Mutating a minibinder against a bacterial GIY-YIG domain-containing protein

The target is a bacterial GIY-YIG domain-containing protein.

Target sequence: MYYVYLLKSKRDNKLYIGQTNDLKRRLIEHNSGSNFSTKNRRPFELIYYEAYLSRQDTVIREKKLKKFKNSYKELKKRISNSLERS

Starting binder sequence: SLDEVIAFVEKVLEFAKENPKIPFVLQIADPSIAKVYPKLKRYLEEEGVEVEKTGNGLSFGYPALTEEERKKRIRELEKFAEILKKIRDEQ

In silico complex, binder last:
Amino acid sequence: MYYVYLLKSKRDNKLYIGQTNDLKRRLIEHNSGSNFSTKNRRPFELIYYEAYLSRQDTVIREKKLKKFKNSYKELKKRISNSLERS
Amino acid sequence: SLDEVIAFVEKVLEFAKENPKIPFVLQIADPSIAKVYPKLKRYLEEEGVEVEKTGNGLSFGYPALTEEERKKRIRELEKFAEILKKIRDEQ
């Protein structure tokens, strides 16, 4: 099973989009500084996730969110309250 | 297979219960769902559980924004898992 997830950096209030097969471990890695690309933006808060049975669907979804402004904009509208609270 | 879908749903349910404040969406694309979809949809409707049919599968809900909506989603996911097991056992 696979996850596409959104983190909010408490340092810069910006989002990070990722995918993983182990969401718990990946969250620990981001917040412990084990991920080079995110270590300077710690701490992070998980604000949303999508669960997929297929890894291929997860990769497609992550790419769509990262590259296509409309998909990301629509997701932000749907979770806007969660974004404000975190 | 339906067993794989059940295991997937139960694992997502476990994570959702451990993280009840976090909104989520569940996406299932599996041929076993398409095979049983008419019966699955009927049983879900009888329990008041709404799902969206997607191409080769289904999607469970949009993000639940309030705590009450998130609790409802967890209860609906529990019912979904039990309905899948019921259908599996009838085969």
């Amino acid at each position: 099973m696979y996850y596409v997830y959104l983190l909010k950096s408490k340092r810069d209030n910006k989002l990070y989009i990722g995918q993983t097969n182990d969401l718990k471990r990946r969250l620990i890695e981001h917040n412990s500084g084990s991920n080079f690309s995110t270590k300077n933006r710690r701490p992070f808060e998980l604000i949303y996730y999508e669960a997929y049975l297929s890894r291929q669907d997860t990769v497609i979804r992550e790419k769509k969110l990262k590259k296509f402004k409309n998909s990301y904009k629509e997701l932000k509208k749907r979770i806007s309250n969660s974004l404000e609270r975190s | 297979s339906l067993d794989e879908v059940i295991a997937f749903v139960e694992k997502v349910l476990e994570f959702a219960k451990e993280n009840p404040k976090i909104p989520f969406v569940l996406q299932i694309a599996d041929p076993s769902i398409a095979k049983v979809y008419p019966k699955l949809k009927r049983y879900l409707e009888e329990e008041g559980v709404e799902v969206e049919k997607t191409g080769n599968g289904l999607s469970f809900g949009y993000p639940a924004l309030t705590e009450e909506e998130r609790k409802k989603r967890i209860r609906e996911l529990e019912k979904f898992a039990e309905i899948l097991k019921k259908i599996r056992d009838e085969q």

All structures and binding changes here are computed predictions, and none is a measurement.

Applied to the starting binder, p.Pro63Ile is predicted to favor binding. The proline, in a binder loop, rests against target Tyr48, whereas the isoleucine only grazes target Arg78, and binder Val12 loses its packing with target Ala51. These contacts do not explain the gain, though the loop may benefit from losing proline's rigid backbone. This design becomes the running best.

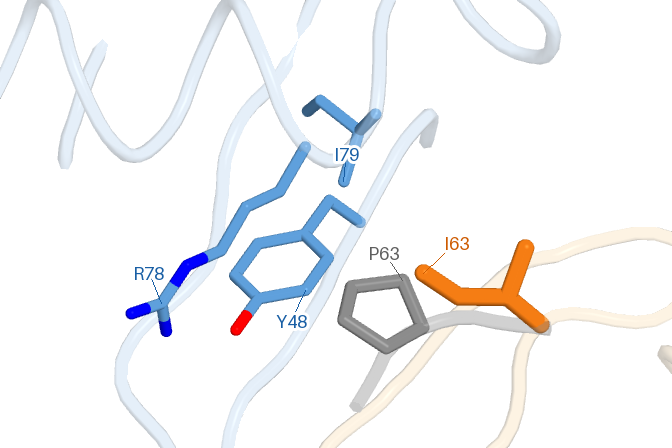
Binder p.Pro63Ile near target Tyr48, Arg78 and Ile79, with the old side chain gray, the new one orange and target residues blue. Here and below, any dashes link polar atoms that lie close in one sampled model; some don't hold up in repeat predictions, and the text doesn't count them.

For the p.Phe8Ile/p.Ile22Asn variant, predicted affinity declines sharply. Phe8, in the binder's first helix, covers target Met1, Ala51, Tyr52 and Leu53, while binder loop residue Ile22 lies against target Leu46, Ile47 and Tyr49. The variant cannot be placed reliably on the target, so its contacts are unknown. Shrinking one hydrophobic side chain and making another polar could both hurt, but their effects cannot be separated.

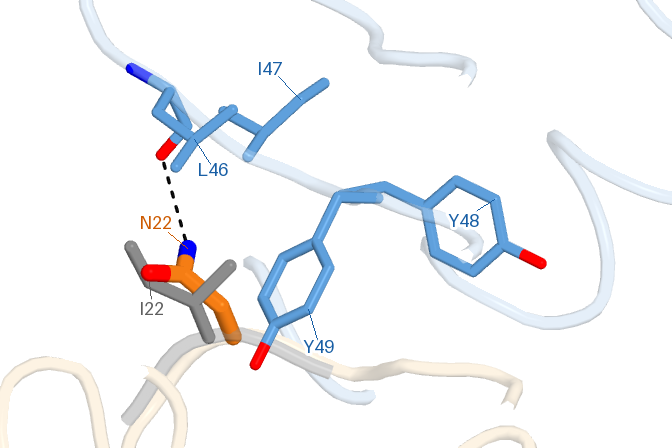
Binder p.Ile22Asn with target Leu46, Ile47, Tyr48 and Tyr49.

With p.Phe24Thr/p.Pro31Gly in place, modelled binding is far weaker than for the running best. Phe24, on the binder's first strand, leans on target Tyr49. Threonine keeps that contact and adds a hydrogen bond to the tyrosine's backbone, but offers much less nonpolar surface. Position 31, in the binder's second helix, has no consistent target contact either way. The missing ring, a helix loosened by glycine, or both could be responsible.

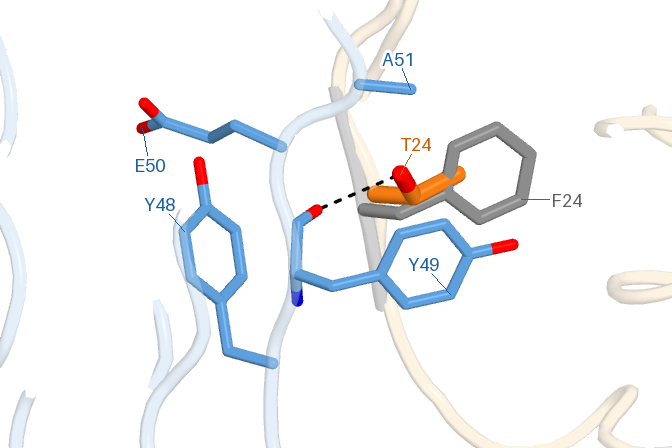
Binder p.Phe24Thr with target Tyr48, Tyr49, Glu50 and Ala51.

In the computational screen, p.Leu65Asp is predicted to weaken binding. The leucine, in a binder loop, lies along target Arg85. Aspartate instead forms a hydrogen bond with target Asn81 and a backbone hydrogen bond to Arg85, while binder Val12 regains target Ala51. The new bonds may not repay the lost leucine packing and the cost of drawing a charged group out of water.

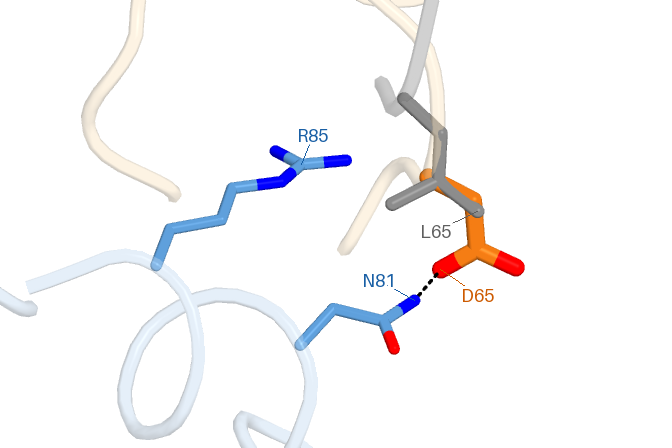
Binder p.Leu65Asp with target Asn81 and Arg85.

The pair p.Pro23Val/p.Leu65Asp is expected to make the binder hold the target far less well. Pro23, on the binder's first strand, touches target Tyr48 and Ser82 and pairs with the backbone of target Tyr49. Valine keeps all but the Ser82 contact. Binder Asp65 again bonds to target Asn81 and Arg85, and binder Val12 and Leu26 pick up target Ala51. Since p.Leu65Asp alone costs less, valine probably adds to the damage, perhaps by altering the strand's shape.

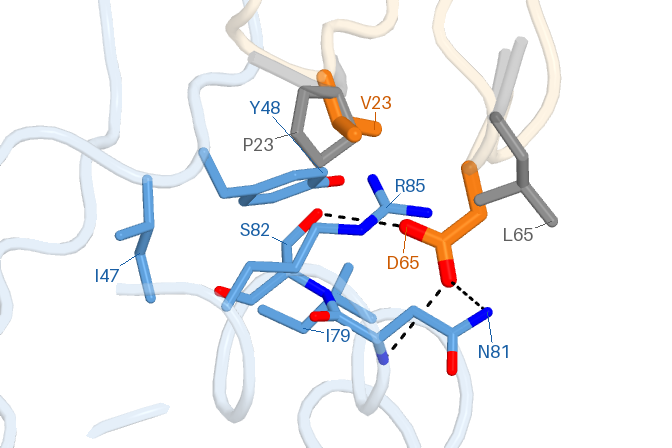
Binder p.Pro23Val/p.Leu65Asp with target Tyr48, Asn81, Ser82 and Arg85.

Following p.Val12Phe/p.Ala29Tyr, the complex shows impaired binding in the prediction. Val12, in the binder's first helix, only brushes target Met1, Tyr3 and Ala51, while phenylalanine presses against Met1, Tyr49 and Ala51. Binder strand position 29 stays at the fringe of target Leu53 and Asp57. Elsewhere, binder Val25, Leu26 and Leu65 gain contacts, but binder Pro23 loses target Tyr48. The added bulk may shift the fit, though neither mutation can be blamed alone.

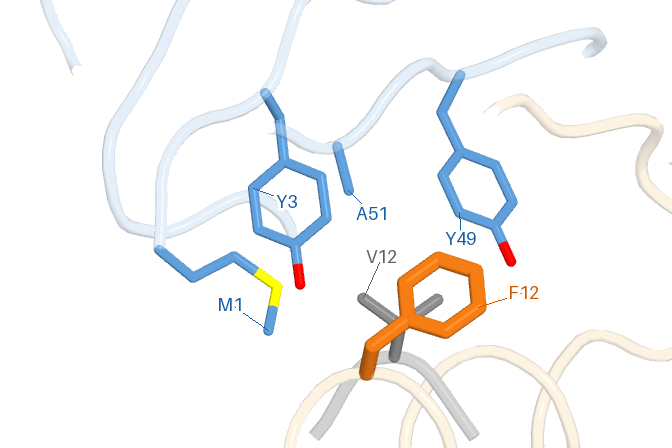
Binder p.Val12Phe with target Met1, Tyr3, Tyr49 and Ala51.

Applied to the running best, p.Lys11Tyr disfavors computed binding. The lysine, in the binder's first helix, touches target Met1, and tyrosine reaches target Tyr3 as well. The broader contact leaves the decline unexplained. One possibility is that a flexible, charged side chain suits this spot, or the helix itself, better than a rigid ring.

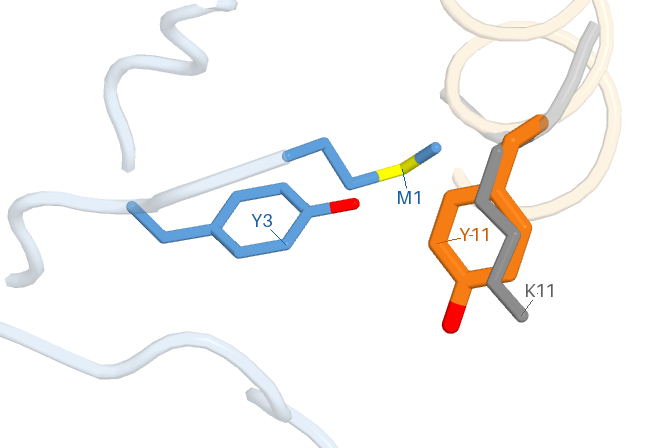
Binder p.Lys11Tyr with target Met1 and Tyr3.

For the p.Phe24Asn variant, predicted affinity falls steeply. Asparagine still touches target Tyr49, binder Gln27 gains backbone pairing with target Leu53, and binder Ile63 reaches target Ile79. Here position 24 changes alone, so the loss traces to replacing phenylalanine with a small polar residue. As the threonine design also suggests, the large hydrophobic ring probably matters more than simply reaching Tyr49.

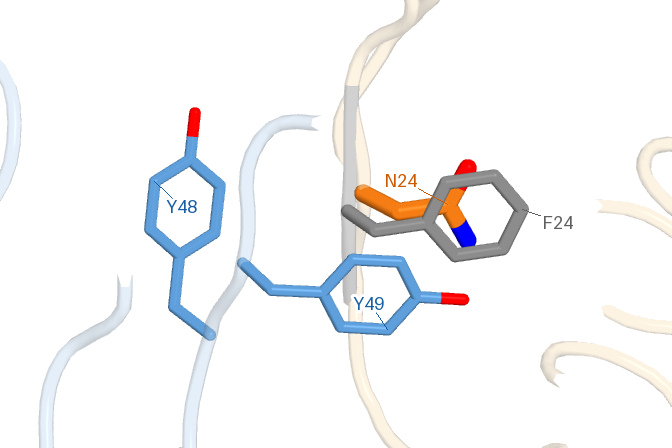
Binder p.Phe24Asn with target Tyr48 and Tyr49.

With p.Lys11Trp/p.Asp30Val in place, binding is predicted to be weaker than for the running best. Tryptophan, like tyrosine before it, adds target Tyr3 to the Met1 contact. Binder loop position 30 sits against target Leu53 as either aspartate or valine. The result fits the idea that a ring at binder position 11 does not help, although removing the charge at position 30 may also contribute.

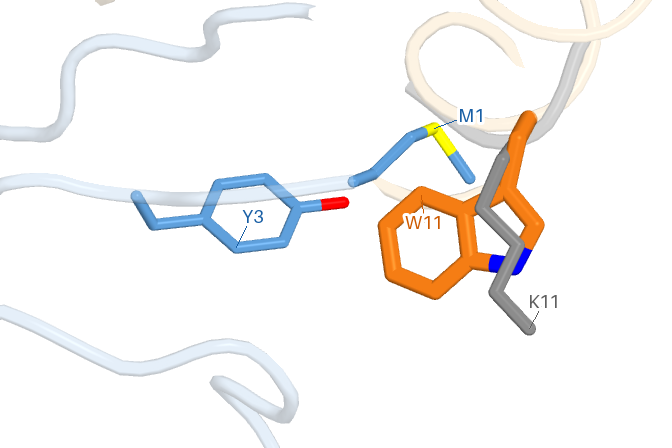
Binder p.Lys11Trp with target Met1 and Tyr3.

In the screen, p.Pro23Asn/p.Leu65Asn is predicted to weaken binding. Binder Asn23 keeps the backbone pairing with target Tyr49, but exchanges proline's packing against target Tyr48 and Ser82 for a hydrogen bond to Ser82. Binder Asn65 leaves target Arg85 and bonds to Asn81. Added contacts at binder Val12 and Gln27 do not rescue the design. Each design that makes binder Leu65 polar has fared worse, so that mutation is a plausible cause.

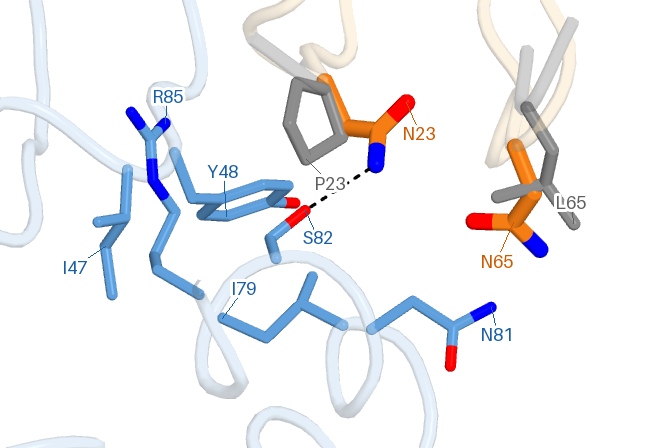
Binder p.Pro23Asn/p.Leu65Asn with target Tyr48, Asn81, Ser82 and Arg85.

The pair p.Phe8Met/p.Gln27Asn is expected to make the binder hold the target better. Methionine gives up target Ala51 but stays against Met1, Tyr52 and Leu53, where its flexible, nonpolar chain may settle easily. On the binder's first strand, asparagine preserves glutamine's backbone pairing with target Ala51 and its contact with Tyr52, and the shorter amide adds a hydrogen bond to the Ala51 backbone. Either mutation could supply the gain, and both join p.Pro63Ile in the running best.

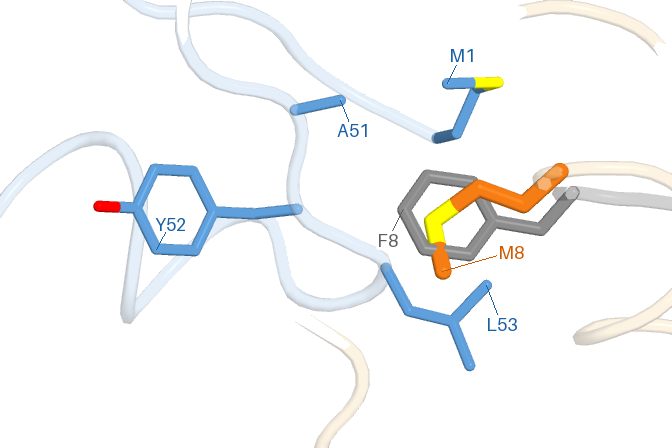
Binder p.Phe8Met with target Met1, Ala51, Tyr52 and Leu53.

Following p.Val25Ile, the complex shows essentially unchanged predicted binding. Either residue at this binder strand position rests on target Tyr48 and pairs with the backbone of target Tyr49 and Ala51, although binder Pro23 loses its Tyr48 contact in the variant. Both side chains are beta-branched and suit a strand, which may explain the tie. The running best keeps valine.

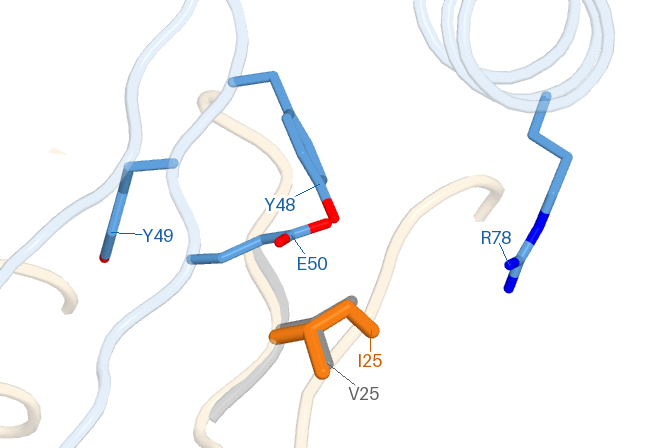
Binder p.Val25Ile with target Tyr48, Tyr49, Glu50 and Arg78.

Applied to the running best, p.Ile22Val/p.Pro23Asp favors modelled binding. Valine retains isoleucine's contacts with target Leu46, Ile47 and Tyr49. Aspartate gives up proline's packing, now against target Tyr48 and Ile79, but hydrogen-bonds to target Ser82 and extends the backbone pairing from Tyr49 to Ile47. Unlike proline, it has a backbone NH to donate, which could explain the extension. Meanwhile, binder Met8 picks up target Ala51 and binder Asn27 loses its extra bond there. Neither mutation is tested alone, and both enter the running best.

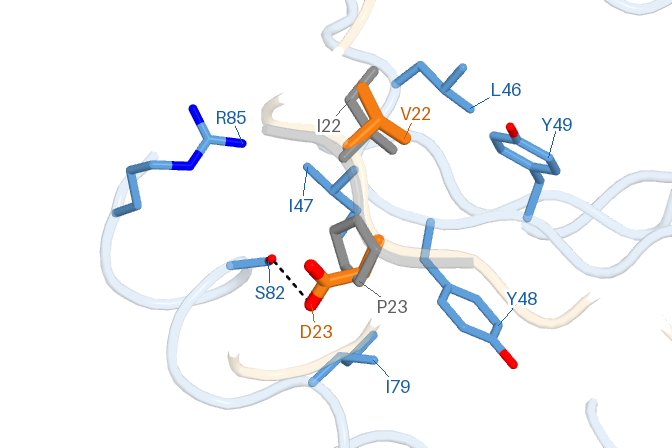
Binder p.Ile22Val/p.Pro23Asp with target Leu46, Ile47, Tyr48, Tyr49, Ile79 and Ser82.

For the p.Gly61Ile variant, computed affinity holds steady. Neither residue at this position on the binder's second strand makes a lasting target contact. Binder Asp23 loses its pairing with target Ile47, while binder Arg70 is no longer close to the similarly charged target Arg85. The lost bond and the eased repulsion may offset each other. The mutation is not kept.

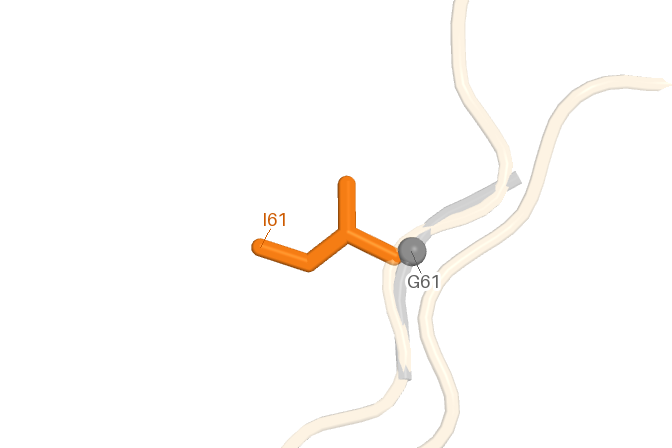
Binder p.Gly61Ile, with no target residue near enough to be drawn.

With p.Ala29Ile/p.Glu47Gln in place, predicted binding is about the same as for the running best. Binder position 29 still only skims target Leu53 and Asp57, and position 47, in the binder's second helix, has no consistent target contact before or after. Binder Asn27 gains a hydrogen bond to target Tyr52 without evident benefit. Both mutations seem too peripheral to matter, and neither is carried forward.

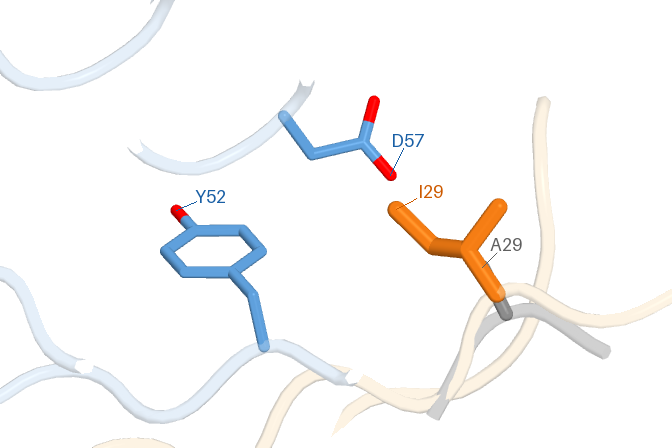
Binder p.Ala29Ile with target Tyr52 and Asp57.

In the screen, p.Val12Ile is predicted to leave binding roughly unchanged. Binder Val12 now rests on target Met1, and isoleucine also reaches Tyr3 and Ala51. Binder Asn27 recovers its extra bond to the target Ala51 backbone. The site appears to have room for a slightly larger aliphatic side chain without rewarding it, so valine stays.

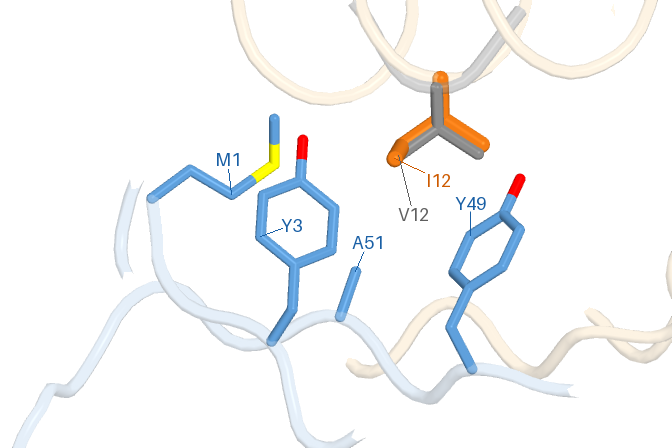
Binder p.Val12Ile with target Met1, Tyr3, Tyr49 and Ala51.

Following p.Ala29Ile/p.Gly61Ile, the modelled complex shows about the same binding. Binder Ile29 remains at the edge of target Leu53 and Asp57, and binder Ile61 just grazes target Arg78. Elsewhere, binder Glu4 meets target Leu53, binder Asn27 bonds to target Tyr52, and binder Arg70 moves clear of target Arg85. Against that, binder Met8 loses target Ala51 and binder Asp23 loses target Ile47. These shifts may cancel, and the running best is unchanged.

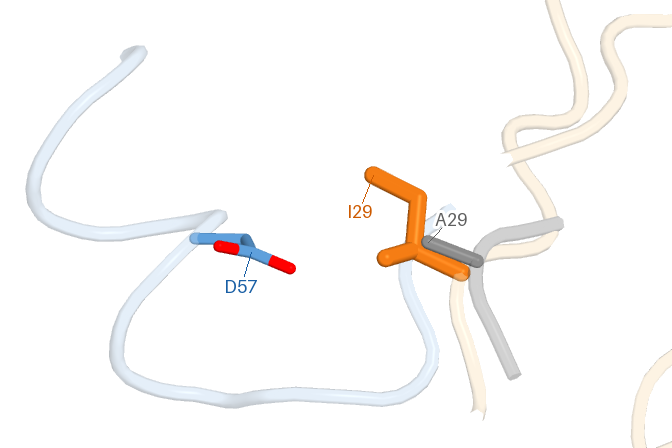
Binder p.Ala29Ile with target Asp57.

The best design overall carries p.Phe8Met/p.Ile22Val/p.Pro23Asp/p.Gln27Asn/p.Pro63Ile. It is predicted to bind far better than the starting binder, and its interface is modelled with confidence.

Final binder sequence: SLDEVIAMVEKVLEFAKENPKVDFVLNIADPSIAKVYPKLKRYLEEEGVEVEKTGNGLSFGYIALTEEERKKRIRELEKFAEILKKIRDEQ

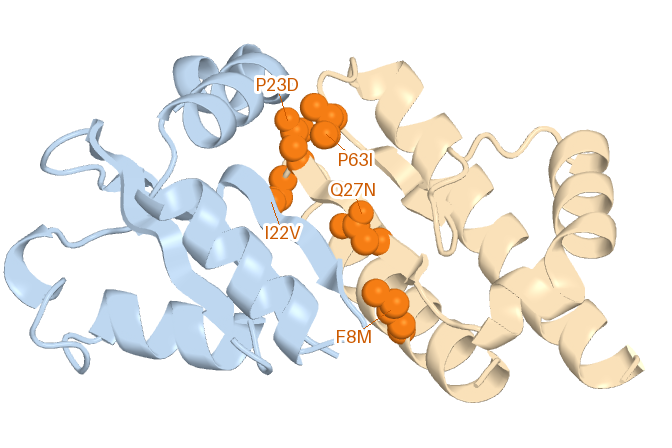
The final complex, with the target pale blue, the binder pale orange and side chains that differ from the start as orange spheres.

Against this target, the predictions favor a binder strand whose positions 23, 25 and 27 pair with the backbone of target Ile47, Tyr49 and Ala51. The preferred strand has an aspartate at 23 that bonds to target Ser82, a phenylalanine at 24 against Tyr49, valine or isoleucine at 25 against Tyr48, and asparagine at 27 beside Tyr52. The choices at binder positions 8, 22, 23 and 27 are supported only as parts of paired mutations.

Around the strand, the predictions favor mostly nonpolar contacts: binder Met8 over target Met1, Tyr52 and Leu53, binder Val22 beside target Leu46 and Ile47, and binder Ile63, which ends up against target Tyr48 and Arg78. Binder Phe15 covers target Leu23, Lys24, Leu46 and Tyr49, and binder Glu18 forms a salt bridge with Lys24, though neither is tested by mutation.

In the binder, the predictions argue against small polar residues at 24, polar replacements for Leu65 and aromatic rings at 11. Less certainly, they disfavor isoleucine at 8, phenylalanine at 12, asparagine at 22, valine at 23 and tyrosine at 29. Isoleucine at 12, 29 or 61 brings no predicted gain, and added contacts or hydrogen bonds alone are a poor guide to which design fares better.